# Nanobody mutants against a bacterial HEPN domain protein

The target is a HEPN domain-containing protein from bacteria.

Target sequence: MNEEAVSIWIRRAENDLKIGKDELGTEDPATDAVCFHMQQCVEKYLKAFLVFHGKEFPHSHDIALLVSLCPNIDPEFARLTEWGVDALTDYSVEEAKRAVELAEEVRGFVRKKLAQGGFALP

Starting nanobody, numbered sequentially from its first residue: QVQLQESGGGLVQAGGSLRLSCAASGSISSISTMGWYRQAPGKEREFVAGIDSDGNTVYADSVKGRFTISRDNAKNTVYLQMNSLKPEDTAVYYCAVRQKRQVGGRVLPLFFKYYWGQGTQVTVSS

Co-folded model of the target and the binder:
């Protein structure tokens, strides 16, 4: 039951990652769409982590609240509170690439912690 | 640049209450999330409570039911009402805010910077 819910969040997050990476690889990418899907990927991976640990989370799309809960469960998540880069003046390809890098960092970190907790990753 | 000023800390007996305030000033137009962290001697800083611009809240398990976070968007101020205080709540309490990056009026949701206050001491005696 708990593992089914975790699997659903992960599957949805992987779809967002795929969509954003595929769009970034096009000749004239919709960089705002890339960034949107990377935010969705991050949000869903954090929700998967919280669900795995039986934690309630807010119905907020502000990932800052979700990130705030994670270090109290696993202190290694504290480094996620230092996300951020000096952003460019528009939705540049550089911003989209950075968004993909951040999403993949969160993905890797959450997948590592889930595996360490005994979850069978797909 | 965002500047944060905490107030309301102090010494209180176990079972007592305190209310912390944190006012934000400076470049505040894109502040999205405000919250409170604490650090006891010899321990790492830990999250206490957070609130987004829509009023959604989240609490650490250790304070849920005893602490209440709120914000006044007009004053750019976040509050922490701390009831039923315990000696283990003794710590320096830090206000934290996140400022989301905006480009051309659009929010870049993965790009943000944390700003921290200088902290206010809360001491709960037994």
């Amino acid at each position: 039951m708990n593992e089914e819910a975790v699997s659903i969040w992960i599957r949805r997050a992987e779809n967002d990652l795929k969509i954003g990476k595929d769009e970034l690889g096009t000749e004239d990418p919709a960089t705002d769409a890339v960034c949107f899907h990377m935010q969705q990927c991050v949000e869903k991976y954090l929700k998967a982590f919280l669900v795995f640990h039986g934690k309630e989370f807010p119905h907020s799309h502000d990932i800052a609240l979700l990130v705030s809960l994670c270090p109290n469960i696993d202190p290694e998540f504290a480094r996620l509170t230092e996300w951020g880069v000096d952003a460019l003046t528009d939705y540049s390809v550089e911003e989209a690439k950075r968004a993909v890098e951040l999403a993949e960092e969160v993905r890797g970190f959450v997948r590592k912690k889930l595996a360490q907790g005994g979850f069978a990753l797909p | 640049q965002v500047q944060l000023q905490e107030s309301g800390g102090g010494l209180v007996q176990a079972g007592g209450s305190l209310r912390l305030s944190c006012a934000a000033s400076g470049s505040i137009s894109s502040i999205s999330t405000m919250g409170w962290y604490r650090q006891a001697p010899g321990k790492e800083r830990e999250f206490v409570a957070g609130i987004d611009s829509d009023g959604n809240t989240v609490y650490a398990d250790s304070v849920k039911g005893r602490f209440t976070i709120s914000r006044d968007n007009a004053k750019n101020t976040v509050y922490l009402q701390m009831n039923s205080l315990k000696p283990e709540d003794t710590a320096v309490y830090y206000c934290a805010v996140r400022q989301k990056r905006q480009v051309g009026g659009r929010v870049l949701p993965l790009f943000f910077k944390y700003y921290w206050g200088q902290g206010t001491q809360v001491t709960v005696s037994s």

Nothing here was measured in a lab: the structures are computed, and each effect was called from how a structure prediction model scored the interface.

## CDR3 across the target's helices

The first mutant combines three CDR3 mutations, R98S, Q102L and L110M. It is predicted to bind far more tightly than the starting nanobody and becomes the best design so far. The binder's R98 forms a salt bridge with the target's D62 and packs on A64; S98 keeps only a slight touch on A64. Position 102 has no steady contact before or after. M110 still packs on M38, Q39 and A99 but gives up V42 and L102. Elsewhere, L108 gains E95, the Y114 side chain hydrogen-bonds to the backbone of A64, and R106 loses its salt bridge with the target's D32. These contacts do not explain so large a gain, and the three mutations cannot be separated.

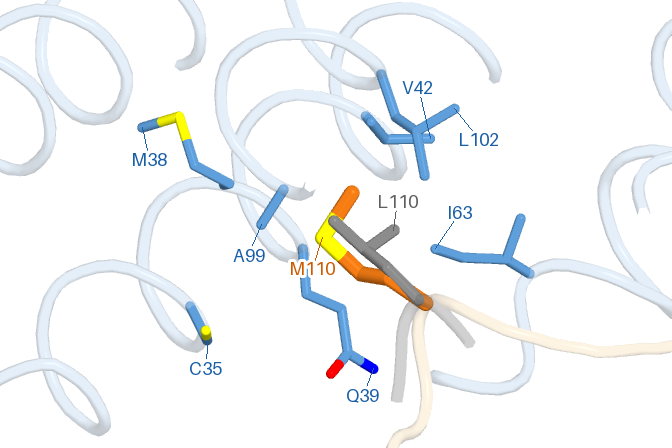
L110M, with the old side chain in gray, the new one in orange and target residues including M38, Q39, V42 and A99 in blue. Throughout, dashed lines are the polar contacts of just the one model drawn; the text counts only contacts that most of the models share.

## CDR1 and CDR2 beside D62 and L65

The next mutant carries T33W in CDR1, D52H in CDR2 and R101S in CDR3. The calculation strongly disfavors it, and the best design so far stands. Before the change, the T33 side chain hydrogen-bonds to the target's D62 and packs on A64 and L65, D52 hydrogen-bonds to S60 and packs on L65, and the R101 side chain hydrogen-bonds to the backbone of V85 and L88. The model finds no trustworthy placement for the mutant, so its new contacts cannot be read. Serine is probably too short to replace arginine's reach at 101, though any of the three mutations could be responsible.

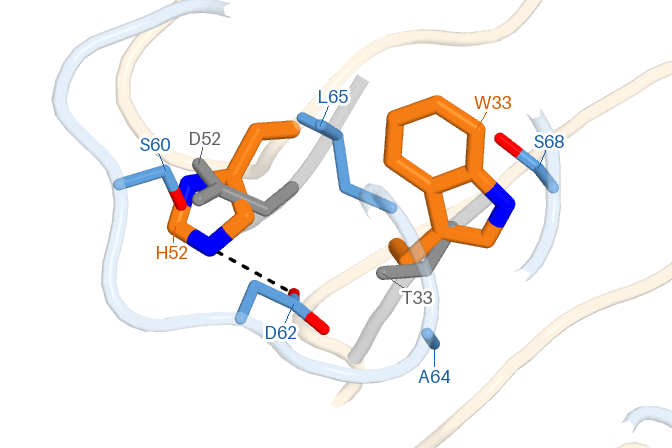
T33W and D52H, drawn with the target's S60, D62, A64, L65 and S68.

D52E in CDR2 and F111L in CDR3 come next. This mutant is predicted to bind far more weakly, so it is not carried forward. D52 starts with its hydrogen bond to S60 and its packing on L65, while F111 lies against the target's L88, E95, R98, A99 and L102. Again the model offers no reliable pose. Leucine lacks phenylalanine's aromatic ring and may fill that helical site less well, but glutamate's extra length at 52 is an equally open suspect.

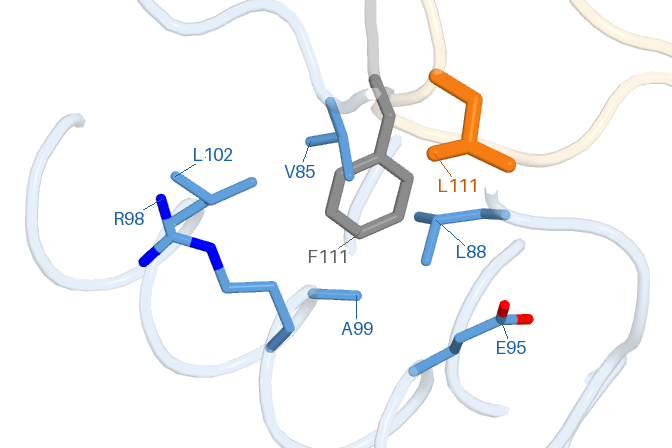
F111L, drawn with target residues including L88, E95, R98, A99 and L102.

T33S, I51N and F112Y are tried together, touching all three CDRs. The mutant is predicted to diminish binding, and the best design so far is unchanged. S33 bonds to D62 through its backbone rather than its side chain, and keeps L65 but not A64. N51 brushes L65 just as I51 does. Y112 packs on I63 and A64, exactly as F112 does. With the contacts so similar, one possible cost is the polarity that asparagine and tyrosine bring to largely hydrophobic surroundings.

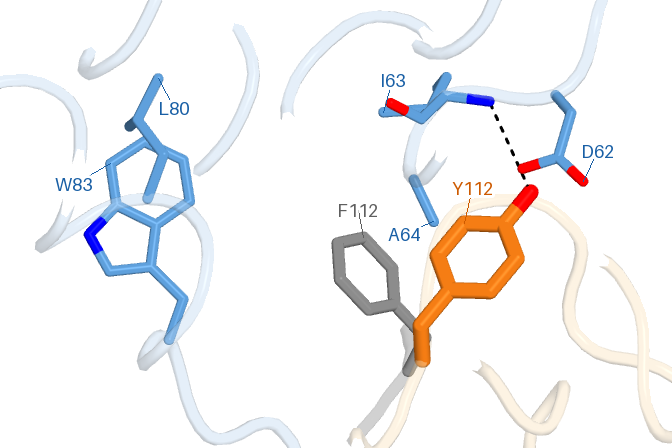
F112Y, drawn with target residues including I63, A64 and W83.

## The CDR3 loop from R101 to Y114

P109G, M110L and Y114M form the next mutant. The calculation rates it level with the best design so far, which is kept. G109 trades packing on the target's Q39 for a backbone hydrogen bond to it. L110 packs more widely than M110, adding V42, W83 and L102 to M38, Q39 and A99. Against that, M114 loses the side-chain hydrogen bond to the backbone of A64 and just grazes T81. V103 also loses T89, R106 loses Y91 and L108 loses E95. The gains and losses may simply offset one another.

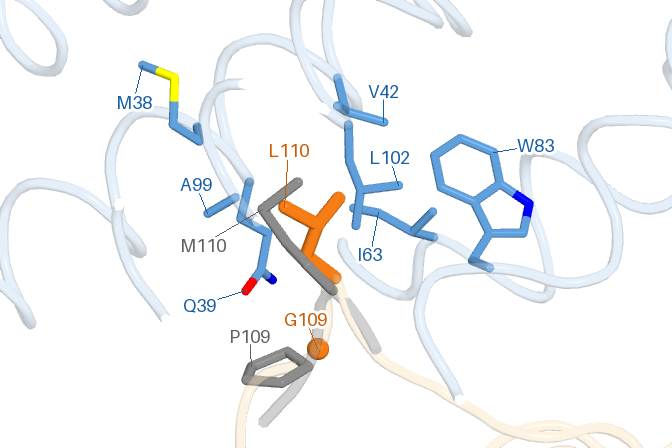
M110L and P109G, drawn with target residues including M38, Q39, V42, A99 and L102.

R106V, M110L and F112L are combined next. This mutant is predicted to bind far more weakly and is set aside. R106 packs on the target's Y91, but V106 has no steady contact. L110 holds only V42 here. L112 keeps A64, loses I63 and makes a backbone-to-backbone hydrogen bond with V85. Three contacts disappear elsewhere: N56 to the backbone of H59, R101 to the backbone of L88, and L108 to E95. The smaller side chains at 106 and 112 probably leave part of the surface uncovered, although the share of each mutation is unknown.

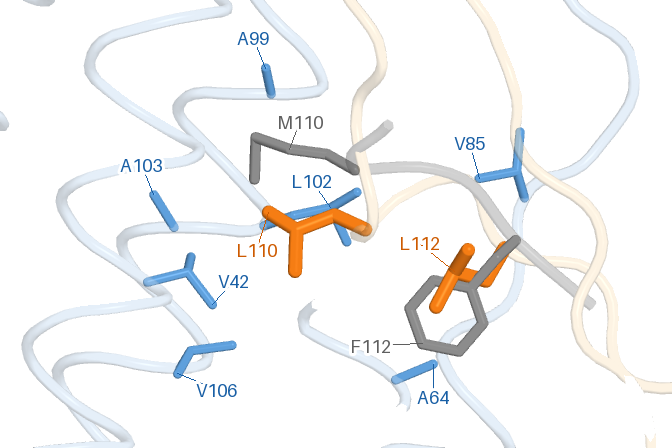
M110L and F112L, drawn with target residues including V42, A64, V85 and A99.

T33S returns in the following mutant, now with R106T and L108I. It is predicted to bind more weakly, so the best design so far remains. S33 again bonds to D62 through its backbone and packs on L65. T106 stays against Y91, as does I108, which loses E95. R101 gains a salt bridge with E95, yet this does not rescue the prediction. Threonine has neither the charge nor the length of arginine, which may matter at 106, but the contacts do not settle it.

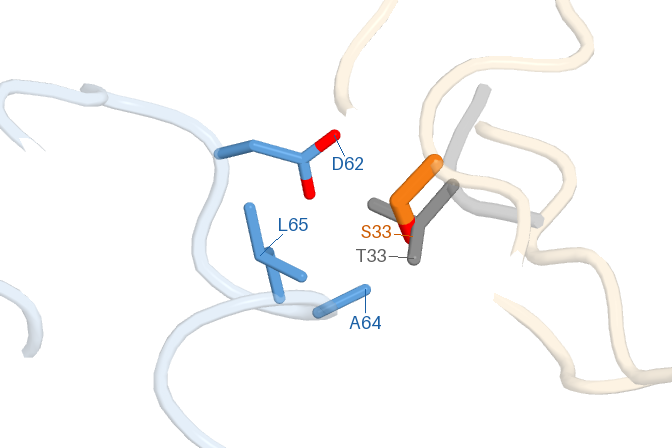
T33S, drawn with the target's D62, A64 and L65.

R101Y and P109L are paired next. The calculation disfavors the pair, and neither mutation is carried forward. R101's side chain hydrogen-bonds to the backbone of V85 and L88; Y101 only packs on A87. L109 stays packed on Q39 as P109 is, while R106 loses its contact with Y91. Tyrosine's failure to replace arginine's hydrogen bonds is a likely cost, though P109L may contribute too.

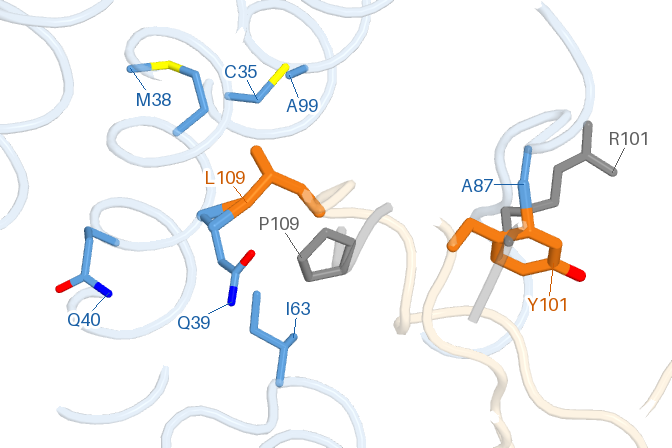
R101Y and P109L, drawn with target residues including M38, Q39, A87 and A99.

V103L, R106V and Y114D make up another CDR3 mutant. It is predicted to diminish binding severely, leaving the best design so far in place. V103 packs on the target's T89 and D90, R106 on Y91, and Y114 on A64 and T81, with a side-chain hydrogen bond to the backbone of A64. No dependable pose emerges for the mutant. Aspartate puts a charge where tyrosine had packed, which may be costly, but the other two mutations are not excluded.

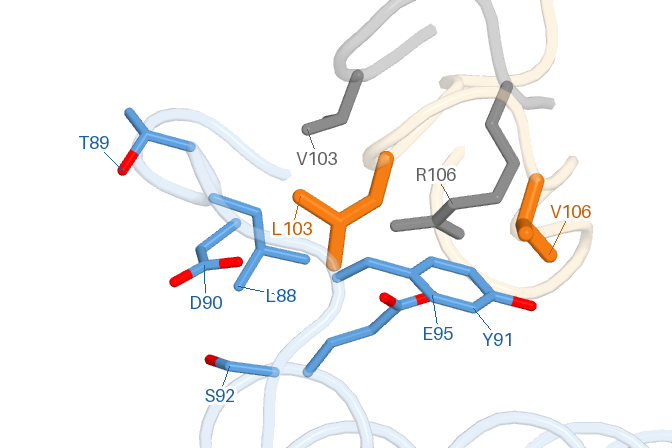
V103L and R106V, with the mutant laid onto the earlier design's pose beside target residues including T89, D90 and Y91.

## The D62 edge, position 109 and CDR2

S32D in CDR1 is paired with S98N in CDR3. This mutant is predicted to bind far more weakly and is not kept. S32 hydrogen-bonds to the target's D62, whereas the binder's new D32 sets a second negative charge near it. N98 packs on A64 more fully than S98 does, and R106 gains a salt bridge with the target's own D32. Meanwhile, N56 and R101 lose their hydrogen bonds to the backbone of H59 and L88. Repulsion between the two acids is the likeliest problem, with N98's part unknown.

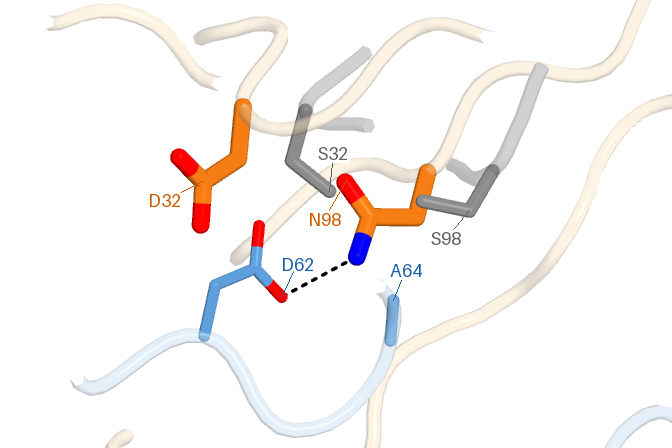
S32D and S98N, drawn with the target's D62 and A64.

R101L, R106V and P109Q are tested together. The mutant is predicted to bind more weakly, so the best design so far stays put. L101 packs on A87 but makes no hydrogen bonds, and V106 hardly meets Y91. Q109 gains much: a backbone hydrogen bond to Q39, side-chain hydrogen bonds to the backbone of H61, D62 and I63, and packing on Q39, D62 and I63. L108 swaps E95 for C35, V103 loses T89, and D52 now sits near the like-charged D62. Q109's new contacts apparently do not repay the loss of two arginines.

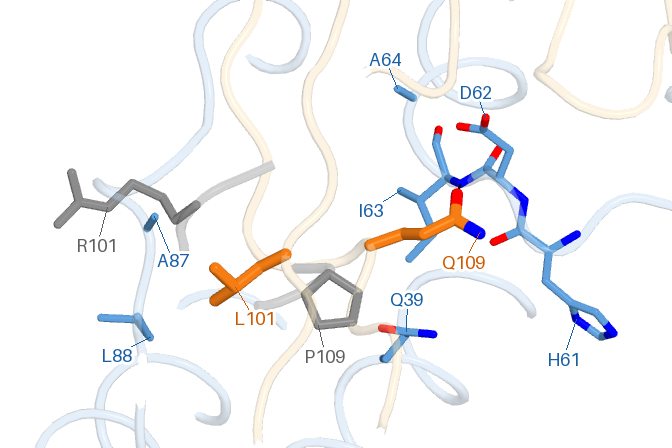
P109Q and R101L, drawn with target residues including Q39, D62, I63 and A87.

V58L in CDR2 is joined by P109T in CDR3. This mutant is predicted to boost binding and becomes the best design so far. L58 keeps V58's packing on the target's L65 and L69 but leaves P58. T109 makes a backbone hydrogen bond to Q39, packs on D62 and hydrogen-bonds through its side chain to the backbone of I63. N56 trades its hydrogen bond to the backbone of H59 for packing on H59, while V103 loses T89 and R106 loses Y91. Threonine's polar side chain, which proline cannot match, may help here, but V58L shares the result.

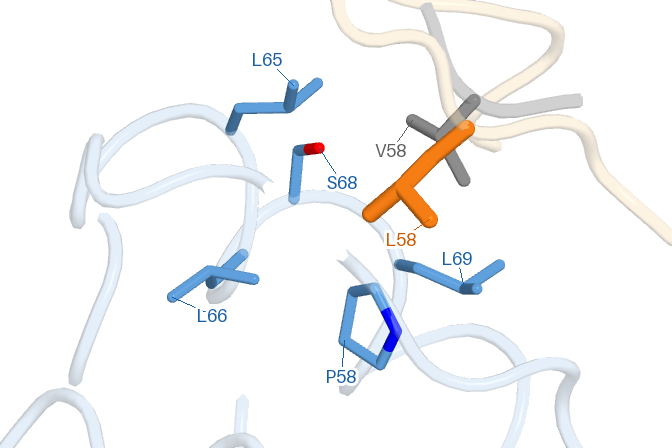
V58L, drawn with the target's P58, L65, L66, S68 and L69.

L58V reverses that CDR2 change, alongside K113R near the end of CDR3. The calculation disfavors this mutant, and L58 and K113 are retained. V58 regains the target's P58 and still packs on L65 and L69, so its own contacts do not explain the drop. N56 loses H59, and R113 gives up K113's faint touch on G84. Leucine's larger hydrophobic side chain may suit this site better, but K113R clouds the comparison.

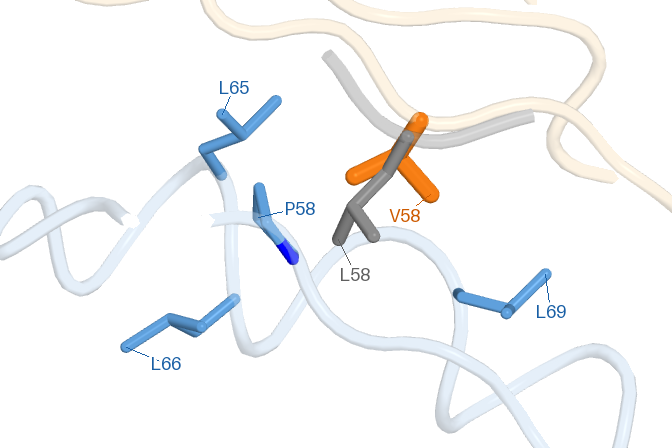
L58V, drawn with the target's P58, L65, L66 and L69.

## CDR1 again, with both ends of CDR3

T33S, M110L and Y114M now appear together. The mutant is predicted to bind more tightly and becomes the best design so far. S33 holds D62 by a backbone hydrogen bond, without T33's side-chain bond or its packing on L65. L110 keeps M38, Q39, V42, A99 and its backbone hydrogen bond to Q39, losing L102 and A103. M114 merely skims A64. Elsewhere, Y37 gains a hydrogen bond to S68, F47 packs on L65, and L58 reaches L66. The smaller serine may let neighboring residues settle closer, but the contacts cannot divide the credit.

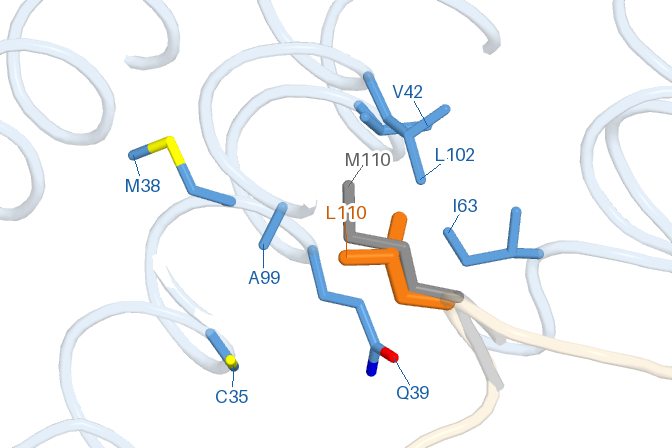
M110L, drawn with target residues including M38, Q39, V42 and A99.

S33W and K113Y follow. This mutant is predicted to bind more weakly, and the best design so far is retained. W33 keeps the backbone hydrogen bond to D62 and adds packing on D62, A64, L65 and S68. Y113 packs on G84, and its side chain hydrogen-bonds to the backbone of V85. In exchange, D52 loses L65, L58 loses L66 and F111 loses Y91. The bulky tryptophan may crowd its neighbors, so local gains need not help the whole interface.

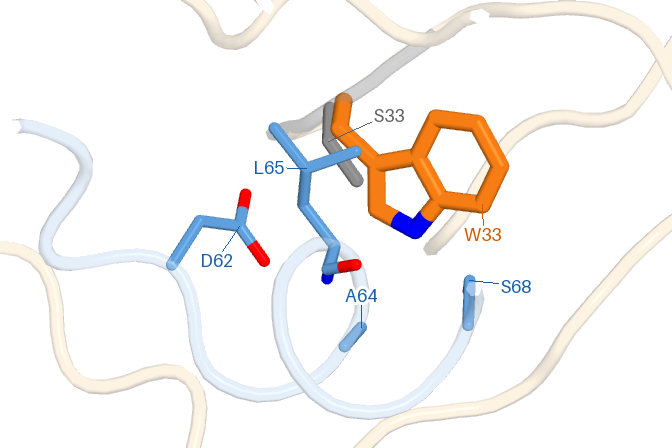
S33W, drawn with the target's D62, A64, L65 and S68.

S98R, V103R and M114I change three CDR3 positions. The calculation disfavors the mutant, which goes no further. The binder's R98 hydrogen-bonds to S68 and to the backbone of A64, and packs on A64. R103 leaves D90 and Y91 for L88, T89 and E95, adding a salt bridge with E95 and a side-chain hydrogen bond to the backbone of T89. I114 makes no steady contact. S33 gains L65, but F47 loses it, and R106 and L108 both lose F36. The new polar contacts may not make up for that lost hydrophobic packing.

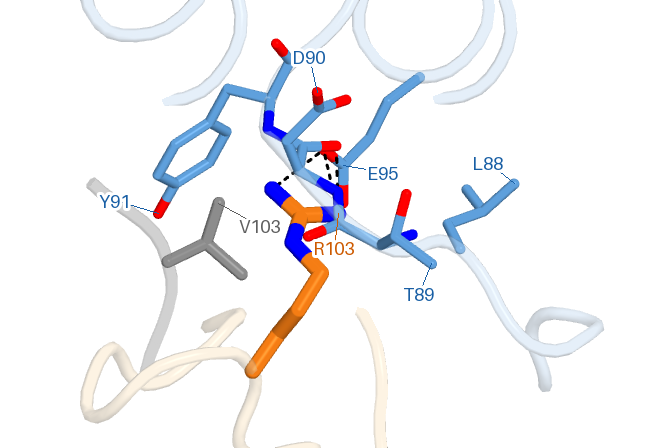
V103R, with the old binder laid onto the new pose beside the target's L88, T89, D90, Y91 and E95.

## R106, T109 and the CDR3 base

R106M, T109H and F112V are combined. The mutant is predicted to bind far more weakly, leaving the best design so far unchanged. R106 packs on the target's D32 and F36 and forms a salt bridge with D32; M106 keeps only F36. H109 retains the backbone hydrogen bond to Q39 and the packing on D62 and I63, but not the side-chain bond to the backbone of I63. V112 has only faint contacts with A64, G84 and V85, where F112 packs on I63, A64 and V67. L58 loses L66, L108 loses F36, and L110 loses its backbone hydrogen bond to Q39. Uncharged methionine cannot pair with D32, which is probably one cost among several.

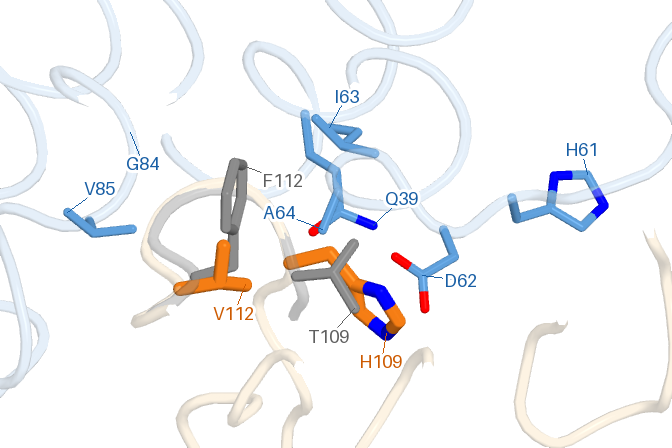
F112V and T109H, drawn with target residues including Q39, D62, I63, A64 and V85.

T109D is paired with K113P. This mutant is strongly disfavored by the calculation, and T109 and K113 stay. D109 keeps the backbone hydrogen bond to Q39 and the side-chain bond to the backbone of I63, and even adds a side-chain hydrogen bond to Q39. It also brings a negative charge close to D62. P113 has only slight contacts, as K113 does. F47 loses L65, L58 loses L66, and L110 loses its backbone bond to Q39. Charge repulsion at D62 is a plausible cause, though K113P could also contribute.

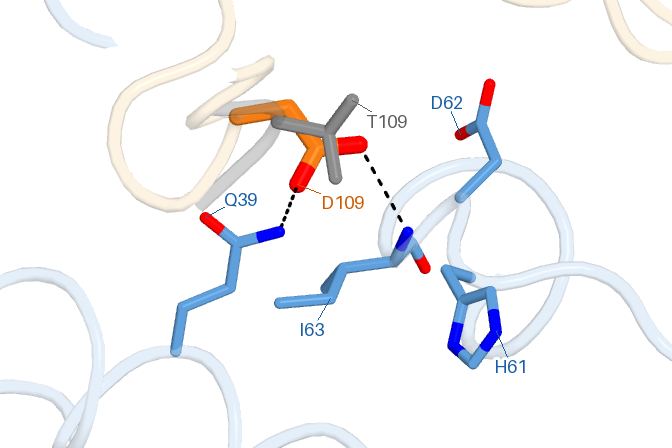
T109D, drawn with the target's Q39, H61, D62 and I63.

## The complete interface

The overall best is the mutant that brought in T33S, M110L and Y114M on top of the earlier gains. It is predicted to bind far more tightly than the start, from which it differs by T33S, V58L, R98S, Q102L, P109T and Y114M; position 110 is leucine again.

Final nanobody: QVQLQESGGGLVQAGGSLRLSCAASGSISSISSMGWYRQAPGKEREFVAGIDSDGNTLYADSVKGRFTISRDNAKNTVYLQMNSLKPEDTAVYYCAVSQKRLVGGRVLTLFFKMYWGQGTQVTVSS

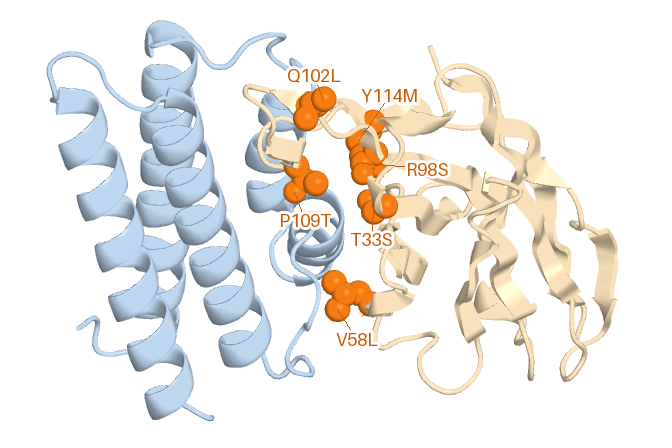
The whole final complex, with the target in pale blue, the binder in pale orange and the side chains that differ from the start as orange spheres.

## What this target wants from a binder

The predictions favor a large aromatic side chain at binder position 112, against the target's I63, A64 and V67: tyrosine, leucine and valine all appear only in disfavored mutants. Phenylalanine at 111 looks similarly useful beside A99 and L102, though only leucine was tried there. At 110, both leucine and methionine suit the hydrophobic stretch around M38, V42 and A99.

Arginines are favored at 101 and 106, where the target offers E95 and D32 as partners. No replacement at either position appears in an improved mutant, but other mutations were always present.

Around D62, the predictions favor small, uncharged residues: serine at 32, 33 and 98, and threonine at 109. Acids at 32 and 109 fare badly, and bulk at 33 brings no benefit. In CDR2, D52 seems worth keeping for S60 and L65, and leucine at 58 is favored over valine, with some doubt because neither comparison isolates it.

Above all, avoid adding negative charge near D62, trimming F112, or judging a mutation by its new contacts alone. Several mutants gain hydrogen bonds or salt bridges and are still predicted to bind more weakly.